# Tuning a minibinder for XisI, one mutation at a time

The target is the XisI protein from Nostocales: MDTQSITVTNQTVEDSHNTVEAPIKETYRKLITEVLSAHADLPEDNLQIKIVTIFDTHSDRYQLLRTGWNGSKHIFNPILHVDIIEDKVWIQINKTDIEIGEEFAKVGIPKSNIVLGLIPPHLRAYNPEYCIL

The starting design is a 72-residue minibinder: MPYEDLTEEERQARHRANMDKVLEYAARNRPELTRQEVLQIGAEAYPETDEEIERAIDNYLAGGYVPLGRRR

The predicted pose of the binder on its target:
Amino acid sequence: MDTQSITVTNQTVEDSHNTVEAPIKETYRKLITEVLSAHADLPEDNLQIKIVTIFDTHSDRYQLLRTGWNGSKHIFNPILHVDIIEDKVWIQINKTDIEIGEEFAKVGIPKSNIVLGLIPPHLRAYNPEYCIL
Amino acid sequence: MPYEDLTEEERQARHRANMDKVLEYAARNRPELTRQEVLQIGAEAYPETDEEIERAIDNYLAGGYVPLGRRR
């Protein structure tokens, strides 16, 4: 939190205002990582395949990666990818049967702040409850 | 009129009309697919006939789709 605020900069009594602004993004980071983590690291019959998390809270990029071997086939690809961009949660890749937008909504991220980035902009109005950007 | 001569608005309108066909097909024939999945299939493949739609669905399910066991 105090990466810059309590400063240094002769910060006035407004330090509490700066702190209040940070919580919404931090809340989304927490919720996204909790939801995605629930889908990773579960036991599978094929012990050579794992679903692992890749979370970068610095750039707000959050991913599930499927990695391993199915026989002689090398498996290495993202199956879910989410960004936070300008206060919106962007679903960029979903190659799973998870309704991830619904799961985000259930934990408190309003659909109006979720963009279906895996759909071209001119088709996003087919899901008008989501943010249309 | 050739596709490259269309305005962006005209191209988008054709894409939406095509997508309506894809959504109708999937609602009748593949009710197990979510609306988001169907939109993604139609946007990526741009299938125009029922045969093309079915092939696009099969390709989607075969190429990188990962059911995580929520189907119960």
């Amino acid at each position: 939190m105090d990466t810059q605020s309590i400063t240094v900069t002769n910060q006035t009594v407004e330090d509490s205002h700066n702190t209040v602004e940070a919580p919404i993004k931090e809340t989304y980071r927490k919720l996204i990582t909790e939801v995605l983590s629930a889908h990773a690291d579960l036991p599978e019959d094929n012990l050579q395949i794992k679903i692992v998390t890749i979370f970068d809270t610095h750039s707000d990029r959050y991913q599930l990666l499927r990695t391993g071997w199915n026989g002689s086939k090398h498996i290495f690809n993202p199956i879910l990818h989410v960004d936070i961009i300008e206060d919106k949660v962007w679903i960029q890749i979903n190659k799973t049967d998870i309704e991830i937008g619904e799961e985000f909504a259930k934990v408190g991220i309003p659909k109006s702040n979720i963009v279906l980035g895996l759909i071209p902009p001119h088709l996003r109005a087919y899901n008008p409850e989501y943010c249309i950007l | 009129m050739p596709y490259e001569d269309l305005t962006e608005e005209e191209r988008q309108a054709r894409h939406r009309a095509n997508m309506d066909k894809v959504l109708e097909y999937a609602a009748r024939n593949r009710p197990e697919l979510t609306r988001q999945e169907v939109l993604q299939i139609g946007a990526e493949a741009y299938p125009e006939t029922d045969e093309e739609i079915e092939r696009a669905i099969d390709n989607y399910l075969a190429g990188g789709y990962v059911p995580l066991g929520r189907r119960r």

All structures and outcomes here are computed predictions rather than measurements, and real binding may differ.

## 1. What does Leu39Tyr do in helix 2?

Leu39Tyr ranks lower than the starting design, which remains the parent, the design each new mutation is made on. The binder's Leu39 rests against target Ile119 and Tyr126. Tyrosine keeps both contacts, reaches Asn127 and hydrogen-bonds to the Tyr126 backbone. These additions bring no benefit, perhaps because the ring is too bulky here.

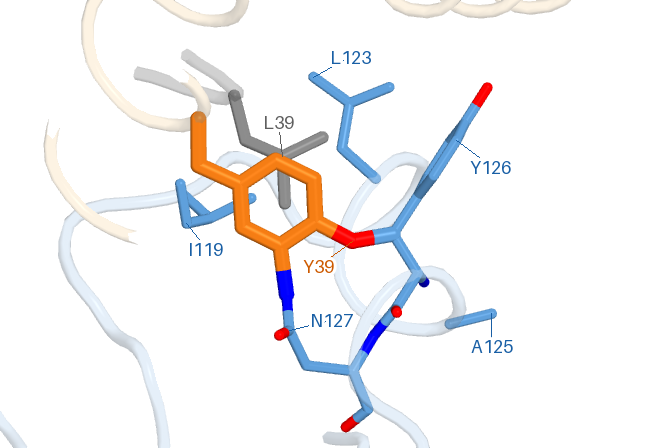
Leu39Tyr, with the old side chain gray, the new one orange, and target Ile119, Leu123, Ala125, Tyr126 and Asn127 blue. Dashes in these pictures mark polar contacts in a single prediction; the text follows the consensus of the predictions, so the two can differ.

## 2. Does a longer acid, Asp20Glu, suit helix 1?

The mutation is predicted to be damaging and is dropped. Asp20 hydrogen-bonds to target Tyr126, and glutamate does the same while also leaning against it. The contacts leave the decline unexplained, though a more flexible side chain may cost more to hold in place.

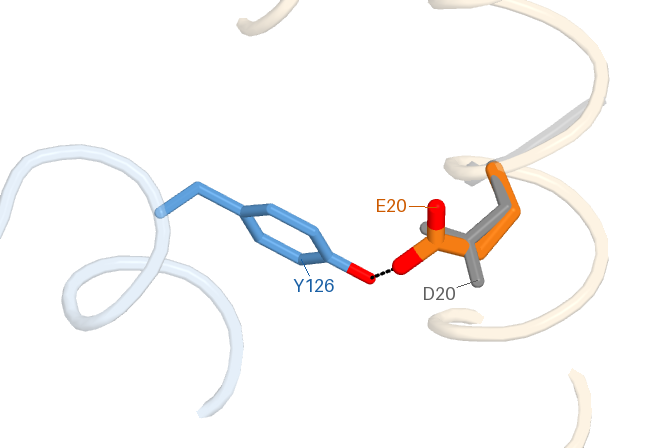
Asp20Glu beside target Tyr126.

## 3. What happens when Arg70Met removes a charge from the tail?

The design ranks about the same, so arginine stays. In the binder's C-terminal loop, Arg70 forms a salt bridge with target Asp97. Methionine finds no lasting partner, and binder Val66 loses touch with target Ile79. The salt bridge seems to contribute little.

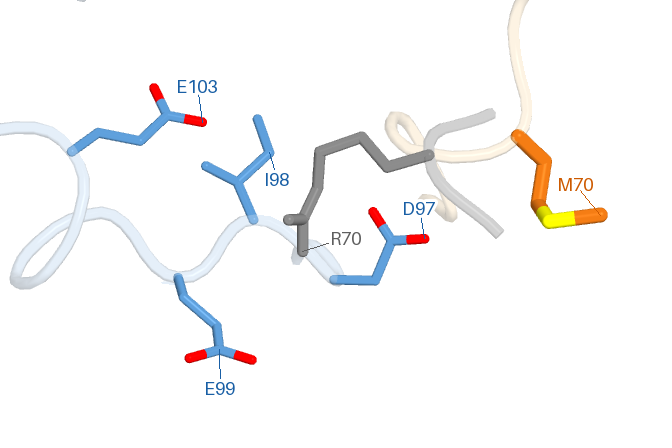
Arg70Met with target Asp97, Ile98, Glu99 and Glu103.

## 4. How does the tail take an added side chain, Gly69Asn?

Gly69Asn is predicted to be tolerated, without displacing the parent. Glycine only grazes target Asp97, whereas asparagine sits against it and forms hydrogen bonds involving each residue's backbone. The cost of ordering a flexible tail may offset those gains.

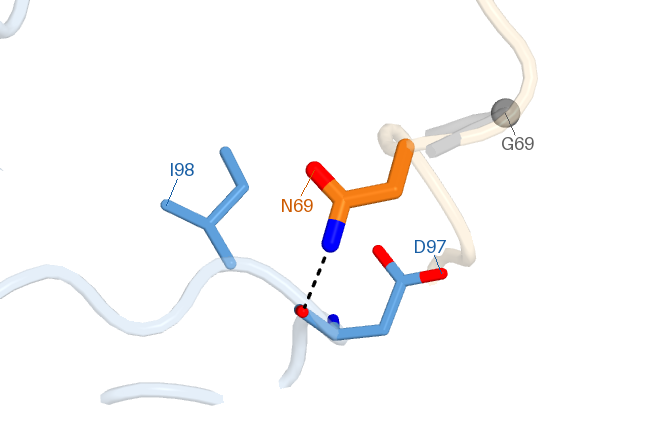
Gly69Asn near target Asp97 and Ile98.

## 5. What comes of shortening an amide with Gln12Asn?

This design ranks higher and becomes the parent. In helix 1, Gln12 lies against target His122. Asparagine preserves that contact and adds a hydrogen bond, suggesting that the shorter amide is better placed beside the histidine ring.

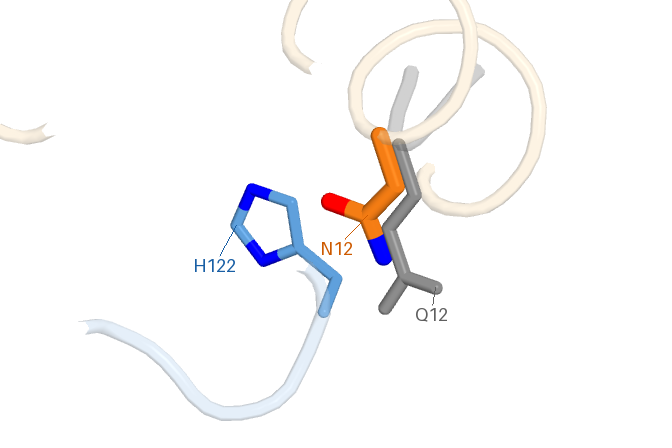
Gln12Asn next to target His122.

## 6. Can a ring replace an acid in Asp20Phe?

Asp20Phe ranks far lower and is discarded. The parent's aspartate touches target Tyr126 and hydrogen-bonds to it, but the variant cannot be placed reliably on the target. Phenylalanine's side chain cannot make that bond, and together with round 2, this points to a need for something short and polar.

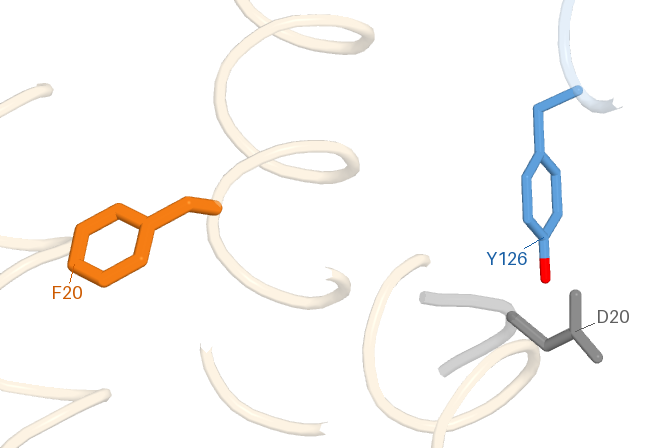
Asp20Phe near target Tyr126, with the variant laid onto the parent's pose.

## 7. How does Arg16Phe fare in helix 1?

It is predicted to be severely damaging, so Arg16 stays. Phenylalanine contacts target His122, Leu123 and Tyr126, and its backbone still bonds to Tyr126. However, arginine's hydrogen bond to the His122 backbone disappears, and binder His15 parts from target Leu123. Added packing, here and elsewhere, apparently cannot replace that polar anchor.

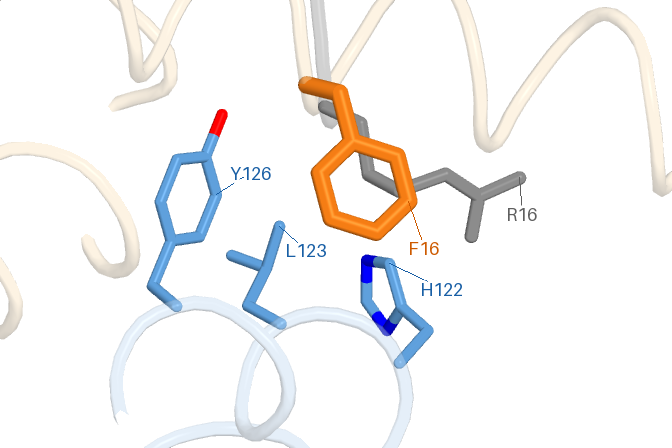
Arg16Phe among target His122, Leu123 and Tyr126.

## 8. What if Leu39Asn puts a polar group in helix 2?

Leu39Asn is predicted to be advantageous and is carried forward. In this parent, leucine touches only target Tyr126. Asparagine instead meets Ile119 and hydrogen-bonds to Asn127. Nearby, binder Arg35 gains a salt bridge with target Glu129 and binder Gln36 reaches target Leu116, although binder His15 loses target Leu123. Given round 1, a compact polar residue seems to suit this partly polar patch better than a large ring.

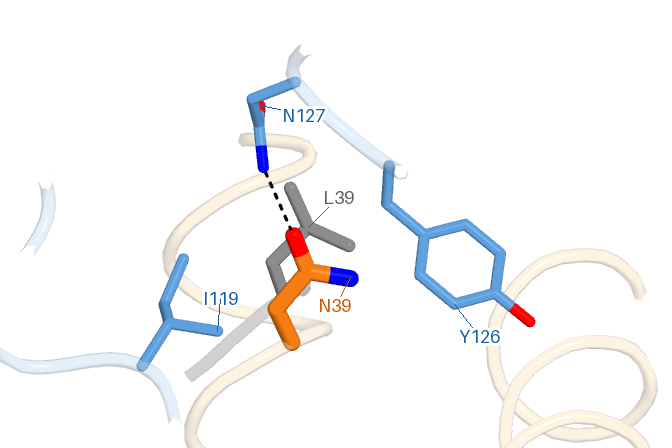
Leu39Asn with target Ile119, Tyr126 and Asn127.

## 9. Does the loop accept a positive charge, Tyr65Arg?

The variant ranks lower, and tyrosine is retained. Tyr65 lies across target Thr96 and Asp97, while arginine merely brushes Lys95 and Asp97. Helix 1 gains contacts, but helix 2 loses them at target Leu116, Ile119 and Pro120. A flat ring probably covers this target loop better than a flexible chain.

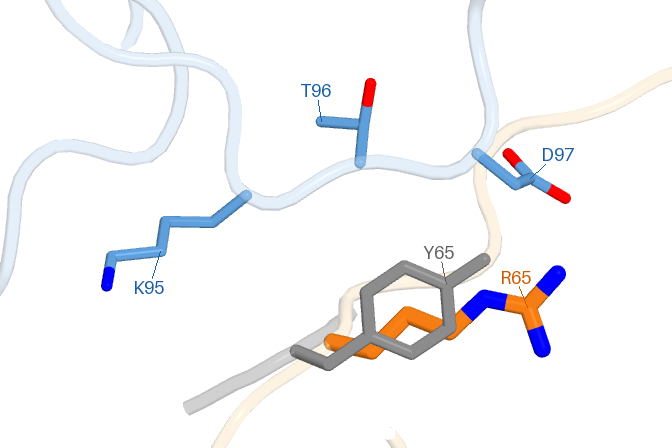
Tyr65Arg beside target Lys95, Thr96 and Asp97.

## 10. Does the hydrophobic swap Leu23Met matter?

The ranking is essentially unchanged, and so the parent stands. Either side chain reaches from helix 1 to press against target Tyr126, suggesting that nonpolar contact matters more here than exact shape.

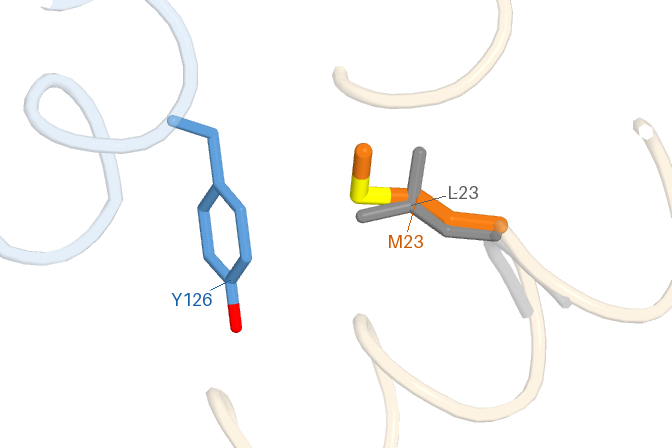
Leu23Met against target Tyr126.

## 11. What does a larger ring, Tyr60Trp, do in helix 3?

Tyr60Trp ranks higher and joins the parent. Its own contacts do not show why: tyrosine scarcely reaches target Asn94, and tryptophan has no consistent contact with the target. Binder His15 and Met19 both gain contact with target Leu123, so the effect may be indirect, perhaps through how the helices settle together.

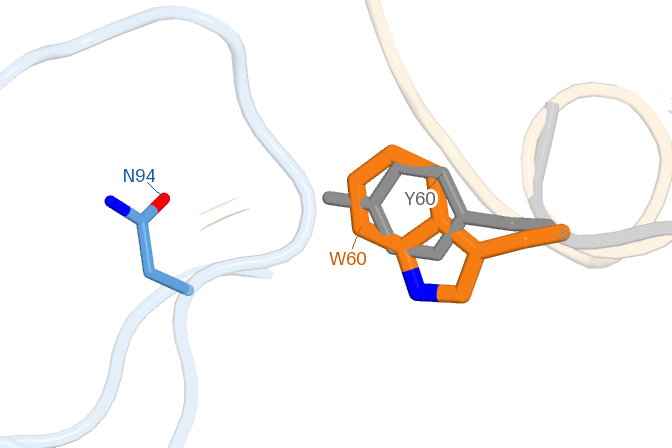
Tyr60Trp near target Asn94.

## 12. How does the loop respond to Val66Leu?

The mutation is predicted to be damaging and is set aside. The binder's Val66 touches the target's Arg66 and shares a backbone hydrogen bond with target Lys95. Leucine keeps both and adds target Ile51 and Ile79. Other contacts appear too, but binder Arg16, Arg35 and Gln36 lose their links to target His122, Asn127 and Leu116, respectively. The extra bulk may shift the helices.

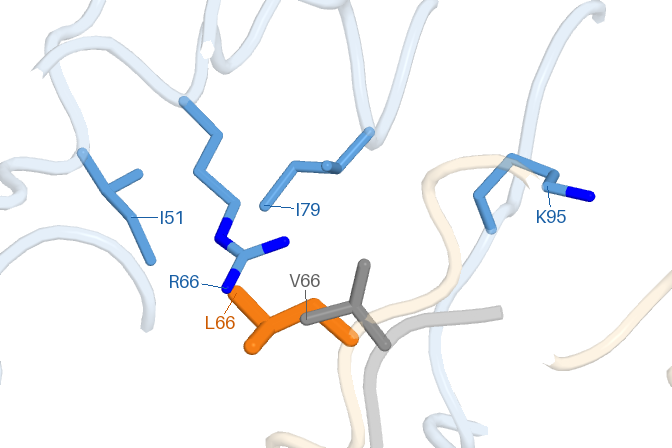
Val66Leu with target Ile51, Arg66, Ile79 and Lys95.

## 13. What follows from stiffening the loop with Tyr65Pro?

This variant ranks far lower and is not kept. Tyrosine now spans target Lys95, Thr96 and Asp97, while proline misses Lys95. Neighboring loop residues find new contacts, but binder Leu68 leaves target Ile51, and binder Arg16 loses its bond to the target's His122 backbone. Beyond removing the aromatic ring, proline may bend the loop unfavorably.

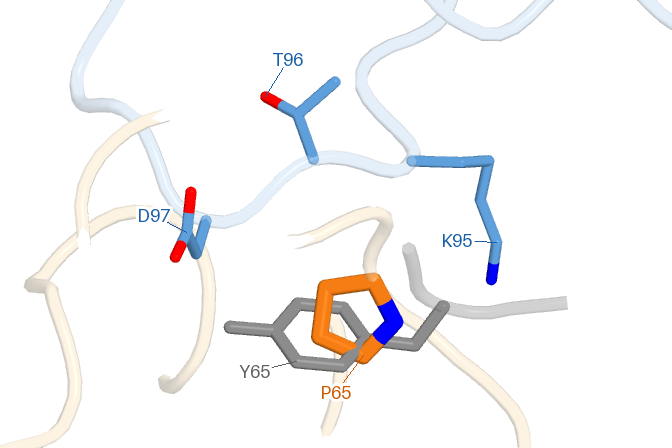
Tyr65Pro alongside target Lys95, Thr96 and Asp97.

## 14. Does neutralizing an acid with Glu37Gln make a difference?

Glu37Gln is predicted to be tolerated, with no advantage, so glutamate stays in helix 2. Glu37 hardly meets target Thr96 and Asp97, whereas glutamine hydrogen-bonds to the Thr96 backbone. The backbones of binder Trp60 and Gly63 also bond to target Lys95. As in round 4, extra hydrogen bonds need not lift a design.

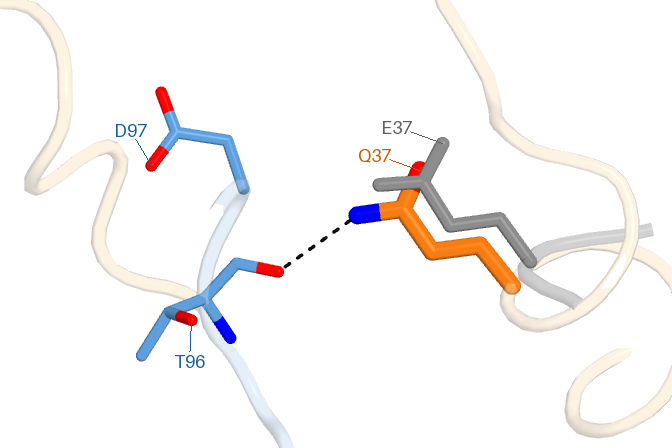
Glu37Gln near target Thr96 and Asp97.

## 15. What does trimming a loop side chain with Leu68Ala do?

Leu68Ala is predicted to be highly damaging, and leucine remains. Leu68 nestles against target Ile51 and Thr96. Alanine loses both and touches Ile98 instead, while its backbone still bonds to Asp97. Since that bond survives, the likely cause is lost hydrophobic packing.

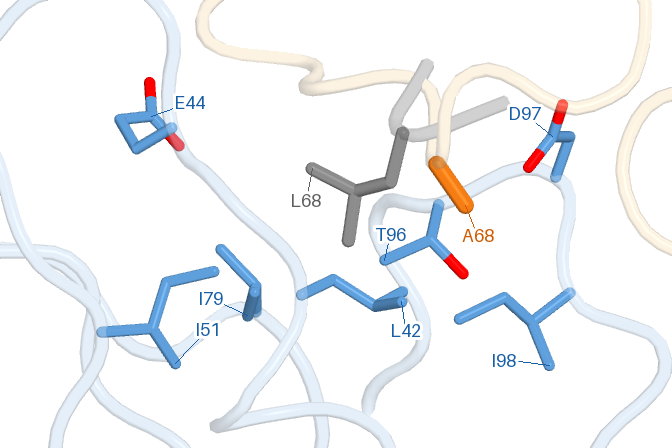
Leu68Ala amid target Leu42, Glu44, Ile51, Ile79, Thr96, Asp97 and Ile98.

## 16. How does a small polar residue, Arg70Ser, fare in the tail?

It ranks about level with the parent and is not adopted. Arg70 now hydrogen-bonds to the side chain and backbone of target His39 and touches target Leu42. Serine holds on to nothing on the target. As in round 3, arginine's contacts appear dispensable.

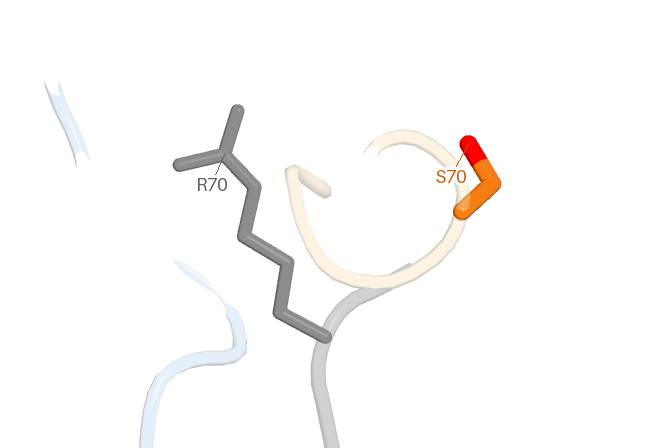
Arg70Ser, with the parent laid onto the new pose and no target residue close enough to draw.

## What does XisI want from a binder?

The best design carries Gln12Asn, Leu39Asn and Tyr60Trp. It ranks far higher than the start, and its interface is predicted with confidence.

Its sequence is: MPYEDLTEEERNARHRANMDKVLEYAARNRPELTRQEVNQIGAEAYPETDEEIERAIDNWLAGGYVPLGRRR

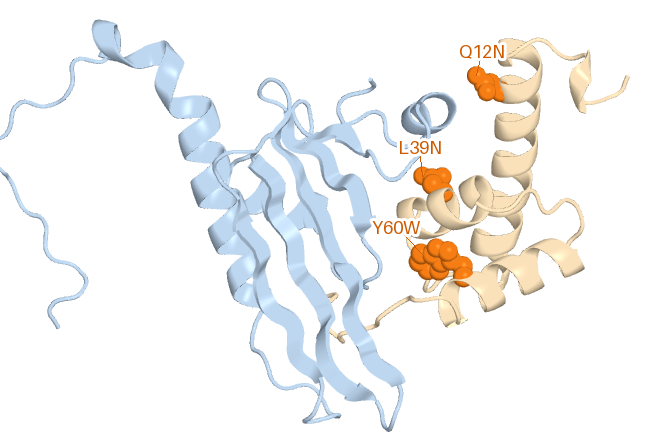
The final complex, with the target pale blue, the binder pale orange and the side chains that differ from the start as orange spheres.

The predictions favor a binder that holds two patches. At the first, helix 1 gathers around target His122, Leu123 and Tyr126. Here the binder does best with arginine at 16, a short hydrogen-bonding aspartate at 20, and leucine or methionine at 23. Asparagine is preferred at 12, although its hydrogen bond is absent from the final model. In helix 2, a compact amide at 39 reaches target Asn127, while binder Arg35 pairs with target Glu129.

At the second patch, the binder's loop hydrogen-bonds through its backbone to target Lys95 and Asp97. The favored side chains are tyrosine at 65, a compact valine at 66 and a leucine at 68 long enough to reach target Ile51. Tryptophan at 60 seems to help indirectly, while positions 37, 69 and 70 tolerate the mutations tried.

The predictions argue against aromatic rings at 16, 20 and 39, longer side chains at 20 and 66, arginine or proline at 65, and trimming 68. They favor side chains whose size and polarity fit their site over those that simply touch more of the target.